Student: This site on an Ig-like C2-type domain of mouse neogenin mixes greasy strand residues with an arginine, a lysine and many acids. How does an antibody Fv cover the hydrocarbon while accommodating all that charge?

The target: PEEIVDLVFLMRPSSMMKVTGQSAVLPCVVSGLPAPVVRWMKNEEVLDTESSGRLVLLAGGCLEISDVTEDDAGTYFCIADNGNKTVEAQAELT

The starting Fv: VH: QVKLVESGGGVVQPGRSLRLSCEASGFKLKDYDIHWVRQAPGKGLEWVAVILYIEGLKYYADSVKGRFTISRDNSKNTVFMQMDSLRAEDTAVYYCHRSFGVRSVRFNYWGQGTLVTVSS VL: DIQMTQSPSTLSASVGDRVTITCRASQSIEDELAWYQQKAGKAPKLLIYKADNLKSGVPSRFSGSGSETDFTLTISSLQPDDVATYYCQQNYTLPLTFGQGTKVEIK

Modelled complex:
């Protein structure tokens, strides 16, 4: 029989303040079965992690932002979804 | 500007087929789940189906399962719903809407709907 | 399937009145409840998500409350622009289900 385990955050993103040029890592680590897929949004827009070298989606769902600029400030929203259940969290980067 | 436009509605006899289209602009459809919700004239809203951004995952309401098929063509930025073996009770305005998360509502945008009428 | 029951089906009130619409789920849905406004000939518009969070751009006279099975949408001072049909929707599990709607009219 298929095993189903509720989605539970192991690590949530926390709001943080960064200075220009630093790196920021926003964790979004979720356990559960079926294994969830994590996606990120900034200010209600899906982040493009494929074409920017500064925005990297790390294994496990964490978002890394290198060389932070003033334009990176905003509300970051992650969602973990396995087709059955969904969990979500958000944090501010200032 | 996020926009969804449904098309393909019309008047058909029971037992016949129609294919609805939901064309997106202002965002990449591949990043979102797309739902169909219908509303019979003068009645409430009924969820019909969803195709997830996760490849291969689709869910249907029991009332349409086996008769309706949802599909996605990311190159056309369009979701289709093939409706076979149509019945009078399928008469409705059909809306598509996007979601970010299969059950999330927060970032949804809805189209204006397309009318399907099934009558003899 | 989770059934959503709205009350009342039709509501008539005067401009300025406080209006309350209730929605009951057939089982606990935690806080996964949305409220929509639908005006004639238009698609539904999200007002409230997660039971009590006001969607950006929605007038502050709208508010939501409740959890588990019993939920309420309140319009603190009814305006002519609020004439519409209102639906609750659970988004706790598939199939997503809606209440039957509440038609709000001005006397």
């Amino acid at each position: 029989p298929e095993e189903i385990v509720d989605l539970v955050f192991l690590m949530r993103p926390s709001s943080m303040m960064k200075v220009t040029g630093q790196s920021a890592v926003l964790p979004c680590v979720v356990s559960g079965l079926p294994a969830p897929v994590v996606r990120w949004m900034k200010n209600e827009e899906v982040l493009d992690t494929e074409s920017s070298g500064r925005l990297v989606l790390l294994a496990g769902g964490c978002l890394e932002i290198s060389d932070v600029t003033e334009d990176d400030a905003g509300t970051y929203f992650c969602i973990a979804d396995n087709g059955n259940k969904t969990v979500e969290a958000q944090a501010e980067l200032t | 500007q996020v926009k969804l436009v449904e098309s393909g509605g019309g008047v058909v006899q029971p037992g016949r087929s129609l294919r609805l289209s939901c064309e997106a602009s202002g965002f990449k459809l591949k990043d979102y789940d797309i739902h169909w919700v219908r509303q019979a004239p003068g009645k409430g809203l009924e969820w019909v189906a969803v195709i997830l951004y996760i490849e291969g995952l689709k869910y249907y309401a029991d009332s349409v399962k086996g008769r309706f098929t949802i599909s996605r063509d990311n190159s056309k930025n369009t979701v289709f719903m093939q409706m076979d073996s149509l019945r009078a009770e399928d008469t409705a305005v059909y809306y598509c809407h996007r979601s970010f998360g299969v059950r999330s509502v927060r970032f949804n945008y809805w189209g204006q709907g397309t009318l399907v009428t099934v009558s003899s | 399937d989770i059934q959503m029951t709205q009350s009342p089906s039709t509501l008539s009130a005067s401009v300025g009145d406080r209006v309350t619409i209730t929605c009951r789920a057939s089982q606990s849905i935690e806080d996964e409840l949305a409220w929509y406004q639908q005006k004639a000939g238009k698609a539904p518009k999200l007002l409230i998500y997660k039971a009590d969070n006001l969607k950006s751009g929605v007038p502050s006279r709208f508010s939501g409350s409740g959890s588990e099975t019993d939920f309420t949408l309140t319009i603190s001072s009814l305006q002519p622009d609020d004439v519409a049909t209102y639906y609750c929707q659970q988004n706790y599990t598939l199939p997503l289900t809606f209440g039957q709607g509440t038609k709000v009219e001005i006397k």

Tutor: We can take it candidate by candidate. All structures and binding effects here are computed, not measured. Numbering is sequential along each chain; binder residues carry VH or VL, and unmarked ones are the target's.

Student: VH Tyr59 hydrogen-bonds to the Gly83 backbone and VH Arg106 to Gln90. VH Phe107 lies against Met41, Glu44 and Phe77, and VL Lys50 grazes Glu88. What is the expected binding outcome of VH Y59Q + VH R106Q + VH F107W + VL K50R?

Tutor: Probably greatly diminished binding. No reliable pose emerges, so I cannot describe new contacts or blame any one substitution. The start remains the running best.

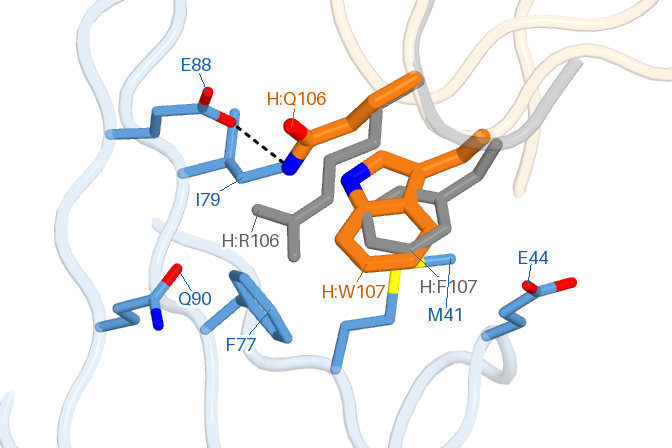
VH F107W and VH R106Q near Met41, Phe77 and Gln90, with old side chains gray, new ones orange and target residues blue. Only one of the repeated predictions is pictured each time, with dashes for its possible hydrogen bonds; the text goes by what most predictions agree on, which may be fewer bonds.

Student: VH Leu52 brushes Gly83, VH Ser104 brushes Ile79 and Glu88, and VH Tyr109 brushes Glu44. Does VH L52D + S104R + R106F + Y109N, which also replaces the Gln90 partner, leave binding intact?

Tutor: No, it is predicted to impair binding severely. The placement is again uncertain, and the substitutions' effects cannot be separated.

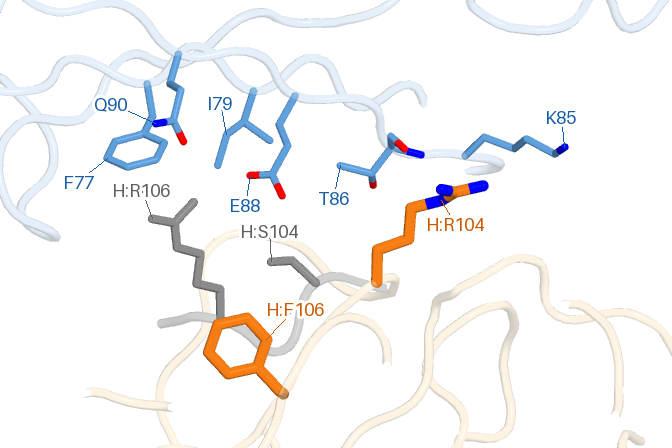
VH S104R and VH R106F near Ile79, Glu88 and Gln90.

Student: VH Tyr32 rests on Met41 and Val46, and the VH Val102 backbone bonds to Asp81. VH Arg103 bonds to the Asn84 backbone and leans on Asn84 and Lys85. Where does VH Y32F + Y59S + V102T + R103E, also changing the Gly83 partner, stand relative to the running best?

Tutor: Behind it in predicted binding. Glutamate might seem a good match for Lys85, but without a trustworthy pose or separate variants, that stays unresolved.

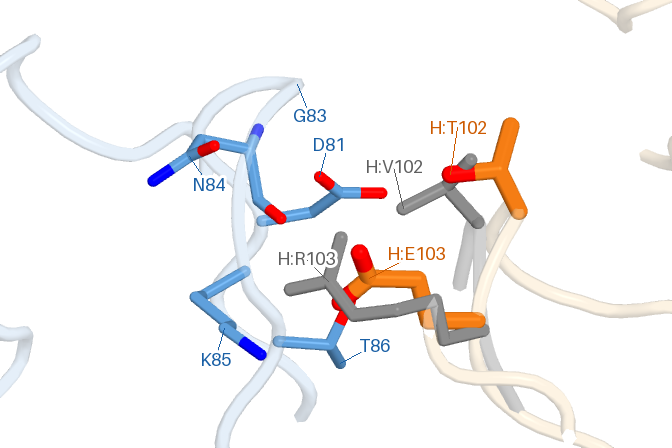
VH R103E and VH V102T near Asp81, Asn84 and Lys85.

Student: VH Tyr53, in CDR-H2, covers Val37 and Arg39. Does VH Y53D outperform the running best?

Tutor: No, it is predicted to underperform badly, with no dependable pose. An acid near arginine sounds attractive, but I infer that this position needs nonpolar surface against the valine and the arginine's stem.

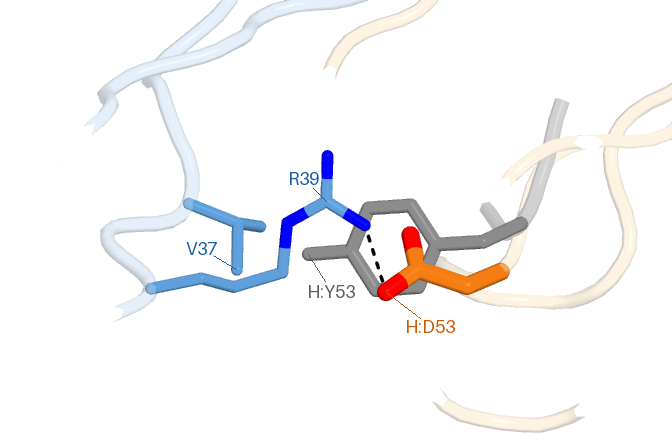
VH Y53D beside Val37 and Arg39.

Student: VH Phe100, in CDR-H3, contacts Arg39, Met41, Val46, Phe77 and Ile79. Predict the consequence of VH F100V for target engagement.

Tutor: Probably much stronger engagement, making this the running best. Valine keeps those contacts except Phe77. VH Tyr32 gains hydrogen bonds to Glu45 and the Val46 backbone, and VH Ile54 reaches Val37, although VH Arg106 lets go of Gln90. The smaller side chain may let neighboring loops settle closer.

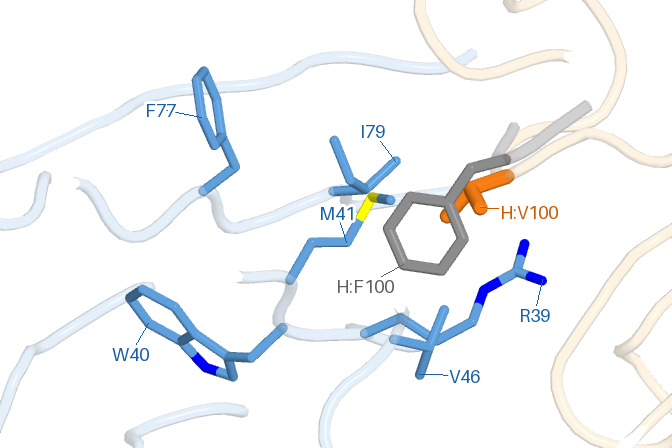
VH F100V among Arg39, Met41, Val46, Phe77 and Ile79.

Student: VH Phe107 sits against Met41, Glu44 and Phe77. Quick question: does VH F107Y make the Fv bind better?

Tutor: No, predicted binding stays about the same. Tyrosine keeps Met41 and Glu44 but loses Phe77, while VH Ile54 picks up Asp81. The hydroxyl apparently adds little, so phenylalanine stays.

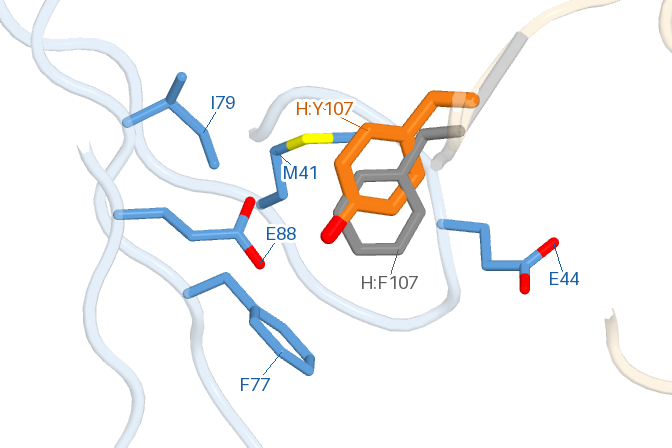
VH F107Y near Met41, Glu44 and Phe77.

Student: VH Tyr32, in CDR-H1, now touches Val46 and bonds to its backbone and to Glu45. What is the expected binding outcome of VH Y32T?

Tutor: Probably diminished binding. Threonine only skims Arg39 and Val46, and the salt bridge from VH Arg98 to Glu45 disappears too. Despite its hydroxyl, it seems too short to hold this acidic loop.

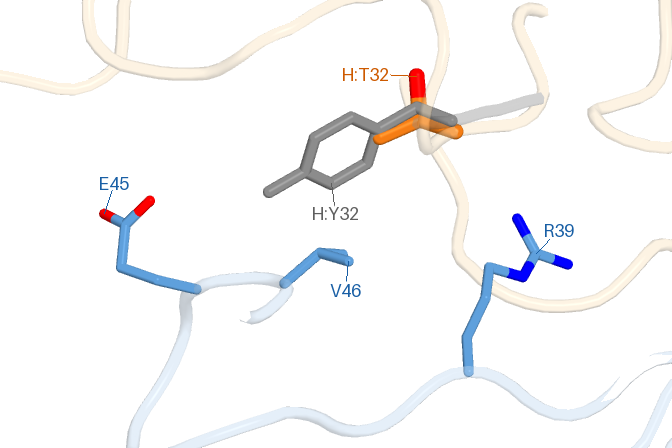
VH Y32T near Arg39, Glu45 and Val46.

Student: VH Ile54 nestles against Val37 and Asn82. Does VH I54E leave binding intact?

Tutor: No, it is predicted to impair it. Glutamate hardly reaches Val37, VH Tyr59 loses its Gly83 bond, and VH Val102 loses contact with Asn84 and its backbone bond to Thr86. A carboxylate probably suits neither the greasy valine nor nearby Asp81.

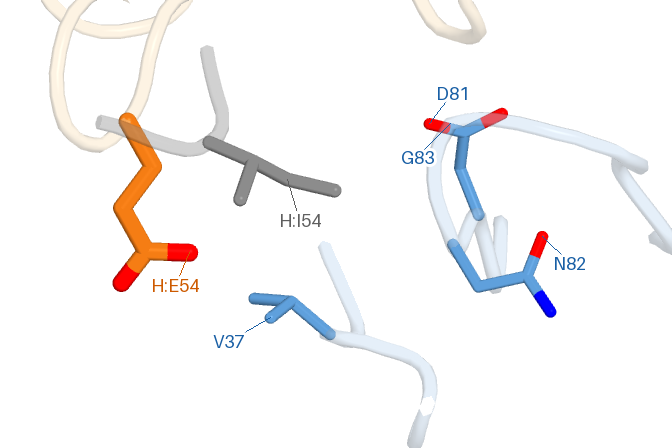
VH I54E near Val37, Asp81 and Asn82.

Student: VL Tyr92, in CDR-L3, makes no lasting target contact. Where does VL Y92R stand relative to the running best?

Tutor: Level with it in predicted binding, so it is not kept. The arginine comes near the similarly charged Lys85, but at this edge, water may screen the repulsion.

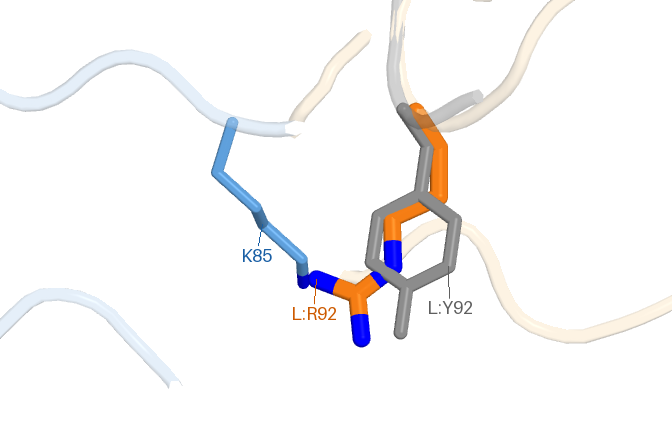
VL Y92R beside Lys85.

Student: VH Arg103 bonds to the Asn84 backbone and lies along Lys85, positive beside positive. Does VH R103Q outperform the running best?

Tutor: Yes, it is predicted to, and it becomes the running best. Glutamine still lies along Lys85 and exchanges the Asn84 bond for hydrogen bonds with Thr86, involving both backbones. VH Tyr59 loses its Gly83 bond. Relief of repulsion and the new pairing with the strand plausibly both help. The earlier glutamate also removed the positive charge, but came with other substitutions.

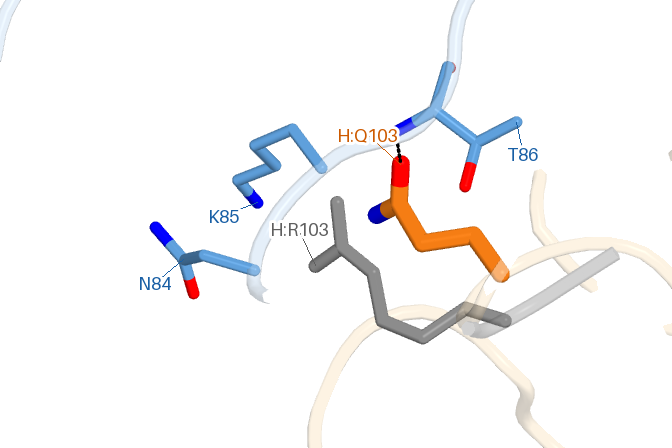
VH R103Q near Asn84, Lys85 and Thr86.

Student: VH Asp33 forms a salt bridge with Arg39. Predict the consequence of VH D33L for target engagement.

Tutor: Probably much weaker engagement. Leucine finds no stable partner. Arg39 instead bonds to VH Tyr53 and the VH Val100 backbone, while VH Val100 loses its packing against Arg39 and Val46. VH Arg106 also loses a salt bridge to Glu88. The aspartate likely both offsets the arginine's charge and positions it for packing.

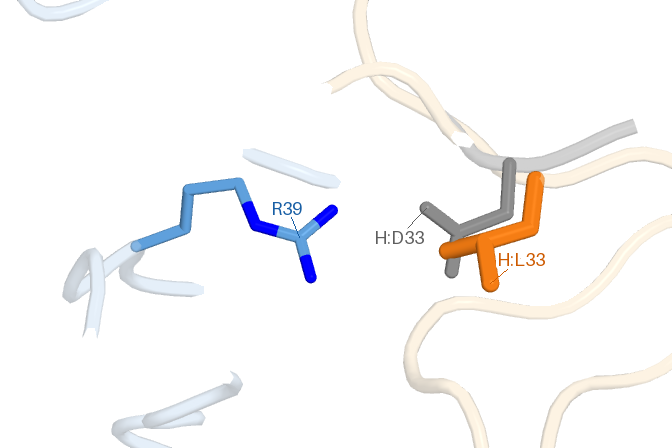
VH D33L beside Arg39.

Student: VL Tyr92 now just grazes Lys85. Quick question: does VL Y92F improve binding?

Tutor: No, predicted binding is about the same. Its backbone bonds to Lys85, and VH Tyr59 regains Gly83, without a net benefit. The position appears tolerant, and tyrosine stays.

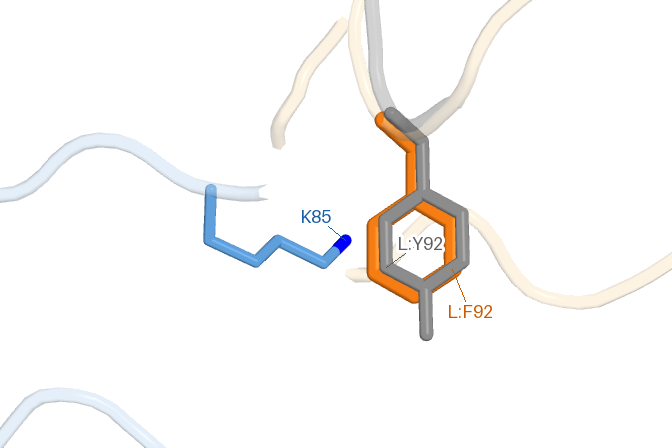
VL Y92F beside Lys85.

Student: VH Gly101 lightly touches Arg39, Ile79, Asp81 and Thr86. What is the expected binding outcome of VH G101S?

Tutor: Probably greatly diminished binding. Serine presses on Thr86, VH Tyr53 meets Asp81, and Arg39 again bonds to VH Tyr53 and the VH Val100 backbone. Gone are the VH Asp33 salt bridge, the packing of VH Val100 against Arg39, and the VH Ile54 contact with Val37. I suspect that even a small side chain crowds this spot, or that the loop needs glycine's backbone freedom.

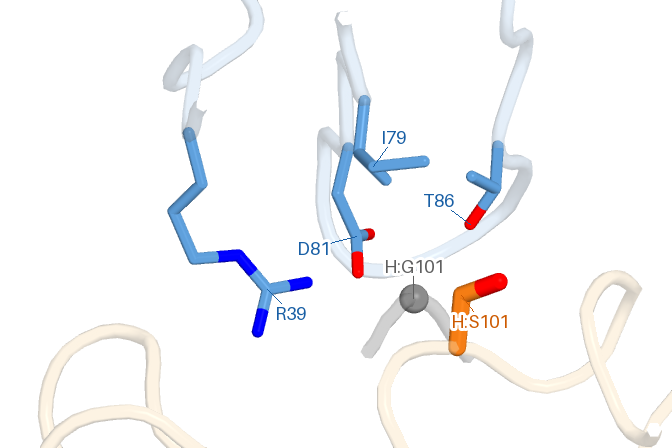
VH G101S among Arg39, Ile79, Asp81 and Thr86.

Student: VH Asp31 touches Val46 and bonds to Arg39 through its backbone. Does VH D31L leave binding intact?

Tutor: Yes, essentially untouched in the prediction, and it is not adopted here. Leucine keeps both contacts and adds Asp48. VH Lys28 reaches Asp48 and Ser51, and VH Ile54 meets Asp81. A backbone bond needs no particular side chain, which may explain the tolerance.

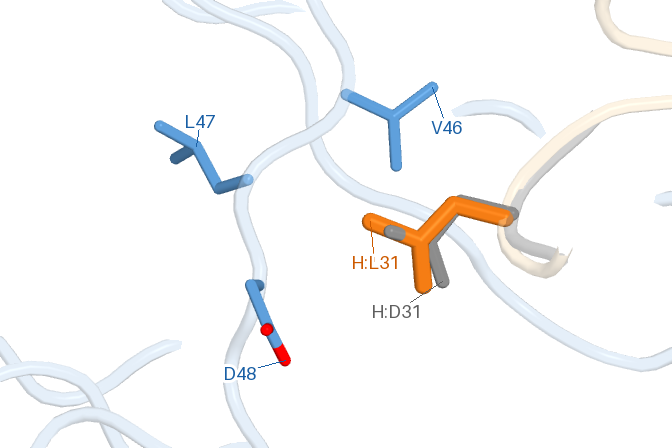
VH D31L near Val46, Leu47 and Asp48.

Student: VH Lys30 makes a salt bridge with Glu50. Where does VH K30R stand relative to the running best?

Tutor: Level in predicted binding. Arginine forms the same bridge, so either positive side chain seems to serve. Lysine stays.

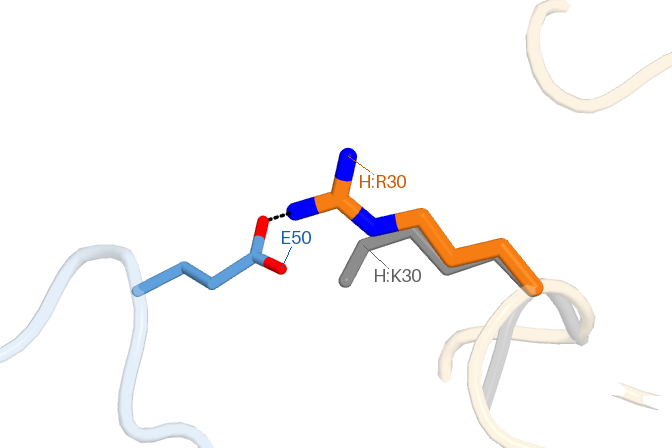
VH K30R beside Glu50.

Student: VH Phe27 makes only glancing contact with Glu45. Does VH F27S outperform the running best?

Tutor: No, they are predicted to perform alike, and phenylalanine stays. Serine hydrogen-bonds to Glu45, but such a bond may merely replace one to water.

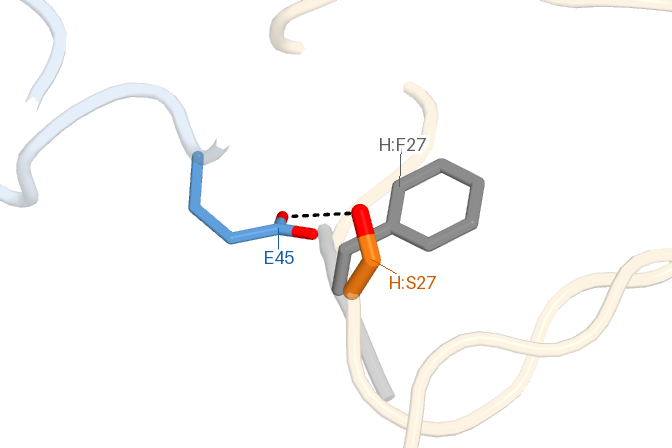
VH F27S beside Glu45.

Student: VH Asp31 contacts Arg39 and Val46, VH Tyr53 covers Val37 and Arg39, and VH Leu57 skims Asn82 and Gly83. VH Arg106 touches Phe77 and pairs with Glu88. Predict the consequence of VH D31L + Y53I + L57F + R106K for target engagement.

Tutor: Probably stronger engagement, so this becomes the running best. VH Leu31 keeps its contacts and adds Asp48, while VH Lys28 engages Asp48 and Ser51. VH Ile53 keeps Arg39 but leaves Val37, VH Phe57 settles against Gly83, and VH Lys106 keeps the Glu88 bridge without Phe77. Nonpolar packing with the charge pair preserved could explain the gain. No single substitution earns the credit, and VH D31L alone makes little difference.

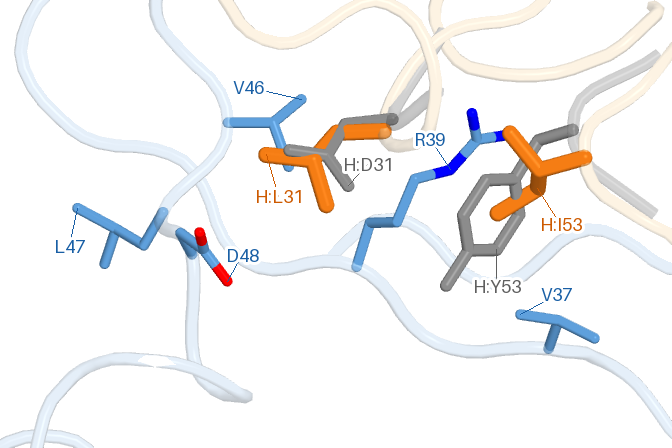
VH D31L and VH Y53I near Val37, Arg39, Val46 and Asp48.

Student: Which design is best overall?

Tutor: That last candidate, carrying VH D31L + Y53I + L57F + F100V + R103Q + R106K. It is predicted to bind far better than the start, with a confidently modelled interface.

Its sequence: VH: QVKLVESGGGVVQPGRSLRLSCEASGFKLKLYDIHWVRQAPGKGLEWVAVILIIEGFKYYADSVKGRFTISRDNSKNTVFMQMDSLRAEDTAVYYCHRSVGVQSVKFNYWGQGTLVTVSS VL: DIQMTQSPSTLSASVGDRVTITCRASQSIEDELAWYQQKAGKAPKLLIYKADNLKSGVPSRFSGSGSETDFTLTISSLQPDDVATYYCQQNYTLPLTFGQGTKVEIK

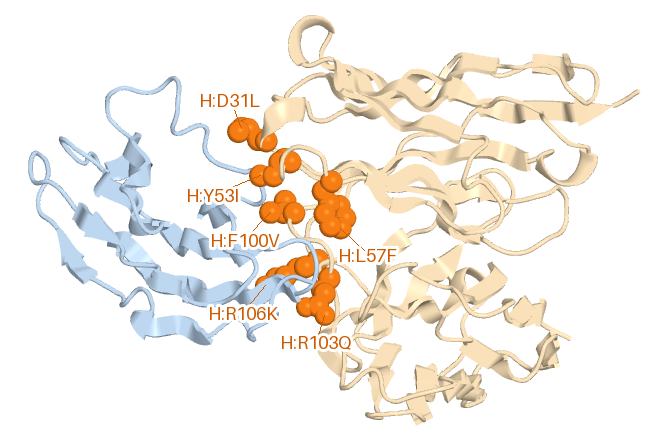
The whole final complex, with the target pale blue, the binder pale orange and side chains that differ from the start as orange spheres.

Student: What does this target want from a binder?

Tutor: The predictions favor an interface carried mostly by VH and organized around Arg39, with VH Asp33 as its charge partner and nonpolar side chains at VH 53 and 54 over Arg39 and Val37. The Met41, Val46 and Ile79 patch prefers compact valine to phenylalanine at VH 100, followed by glycine at VH 101. An aromatic ring at VH 107 covers Met41 and Glu44.

Around that center, they favor VH Tyr32 reaching Glu45 and Val46, and VH Val102 and neutral VH Gln103 hydrogen-bonding along the Thr86 strand. Positive side chains meet the outer acids: VL Lys55 with Glu44, VH Arg98 with Glu45, VH Lys28 with Asp48, VH Lys30 with Glu50 and VH Lys106 with Glu88, though most of these pairs are not tested alone.

They argue against acids at VH 53 or 54, shortening VH Tyr32, removing the VH Asp33 charge or adding a side chain at VH 101. Extra hydrogen bonds at the rim, as at VH 27 or VL 92, bring little predicted gain by themselves.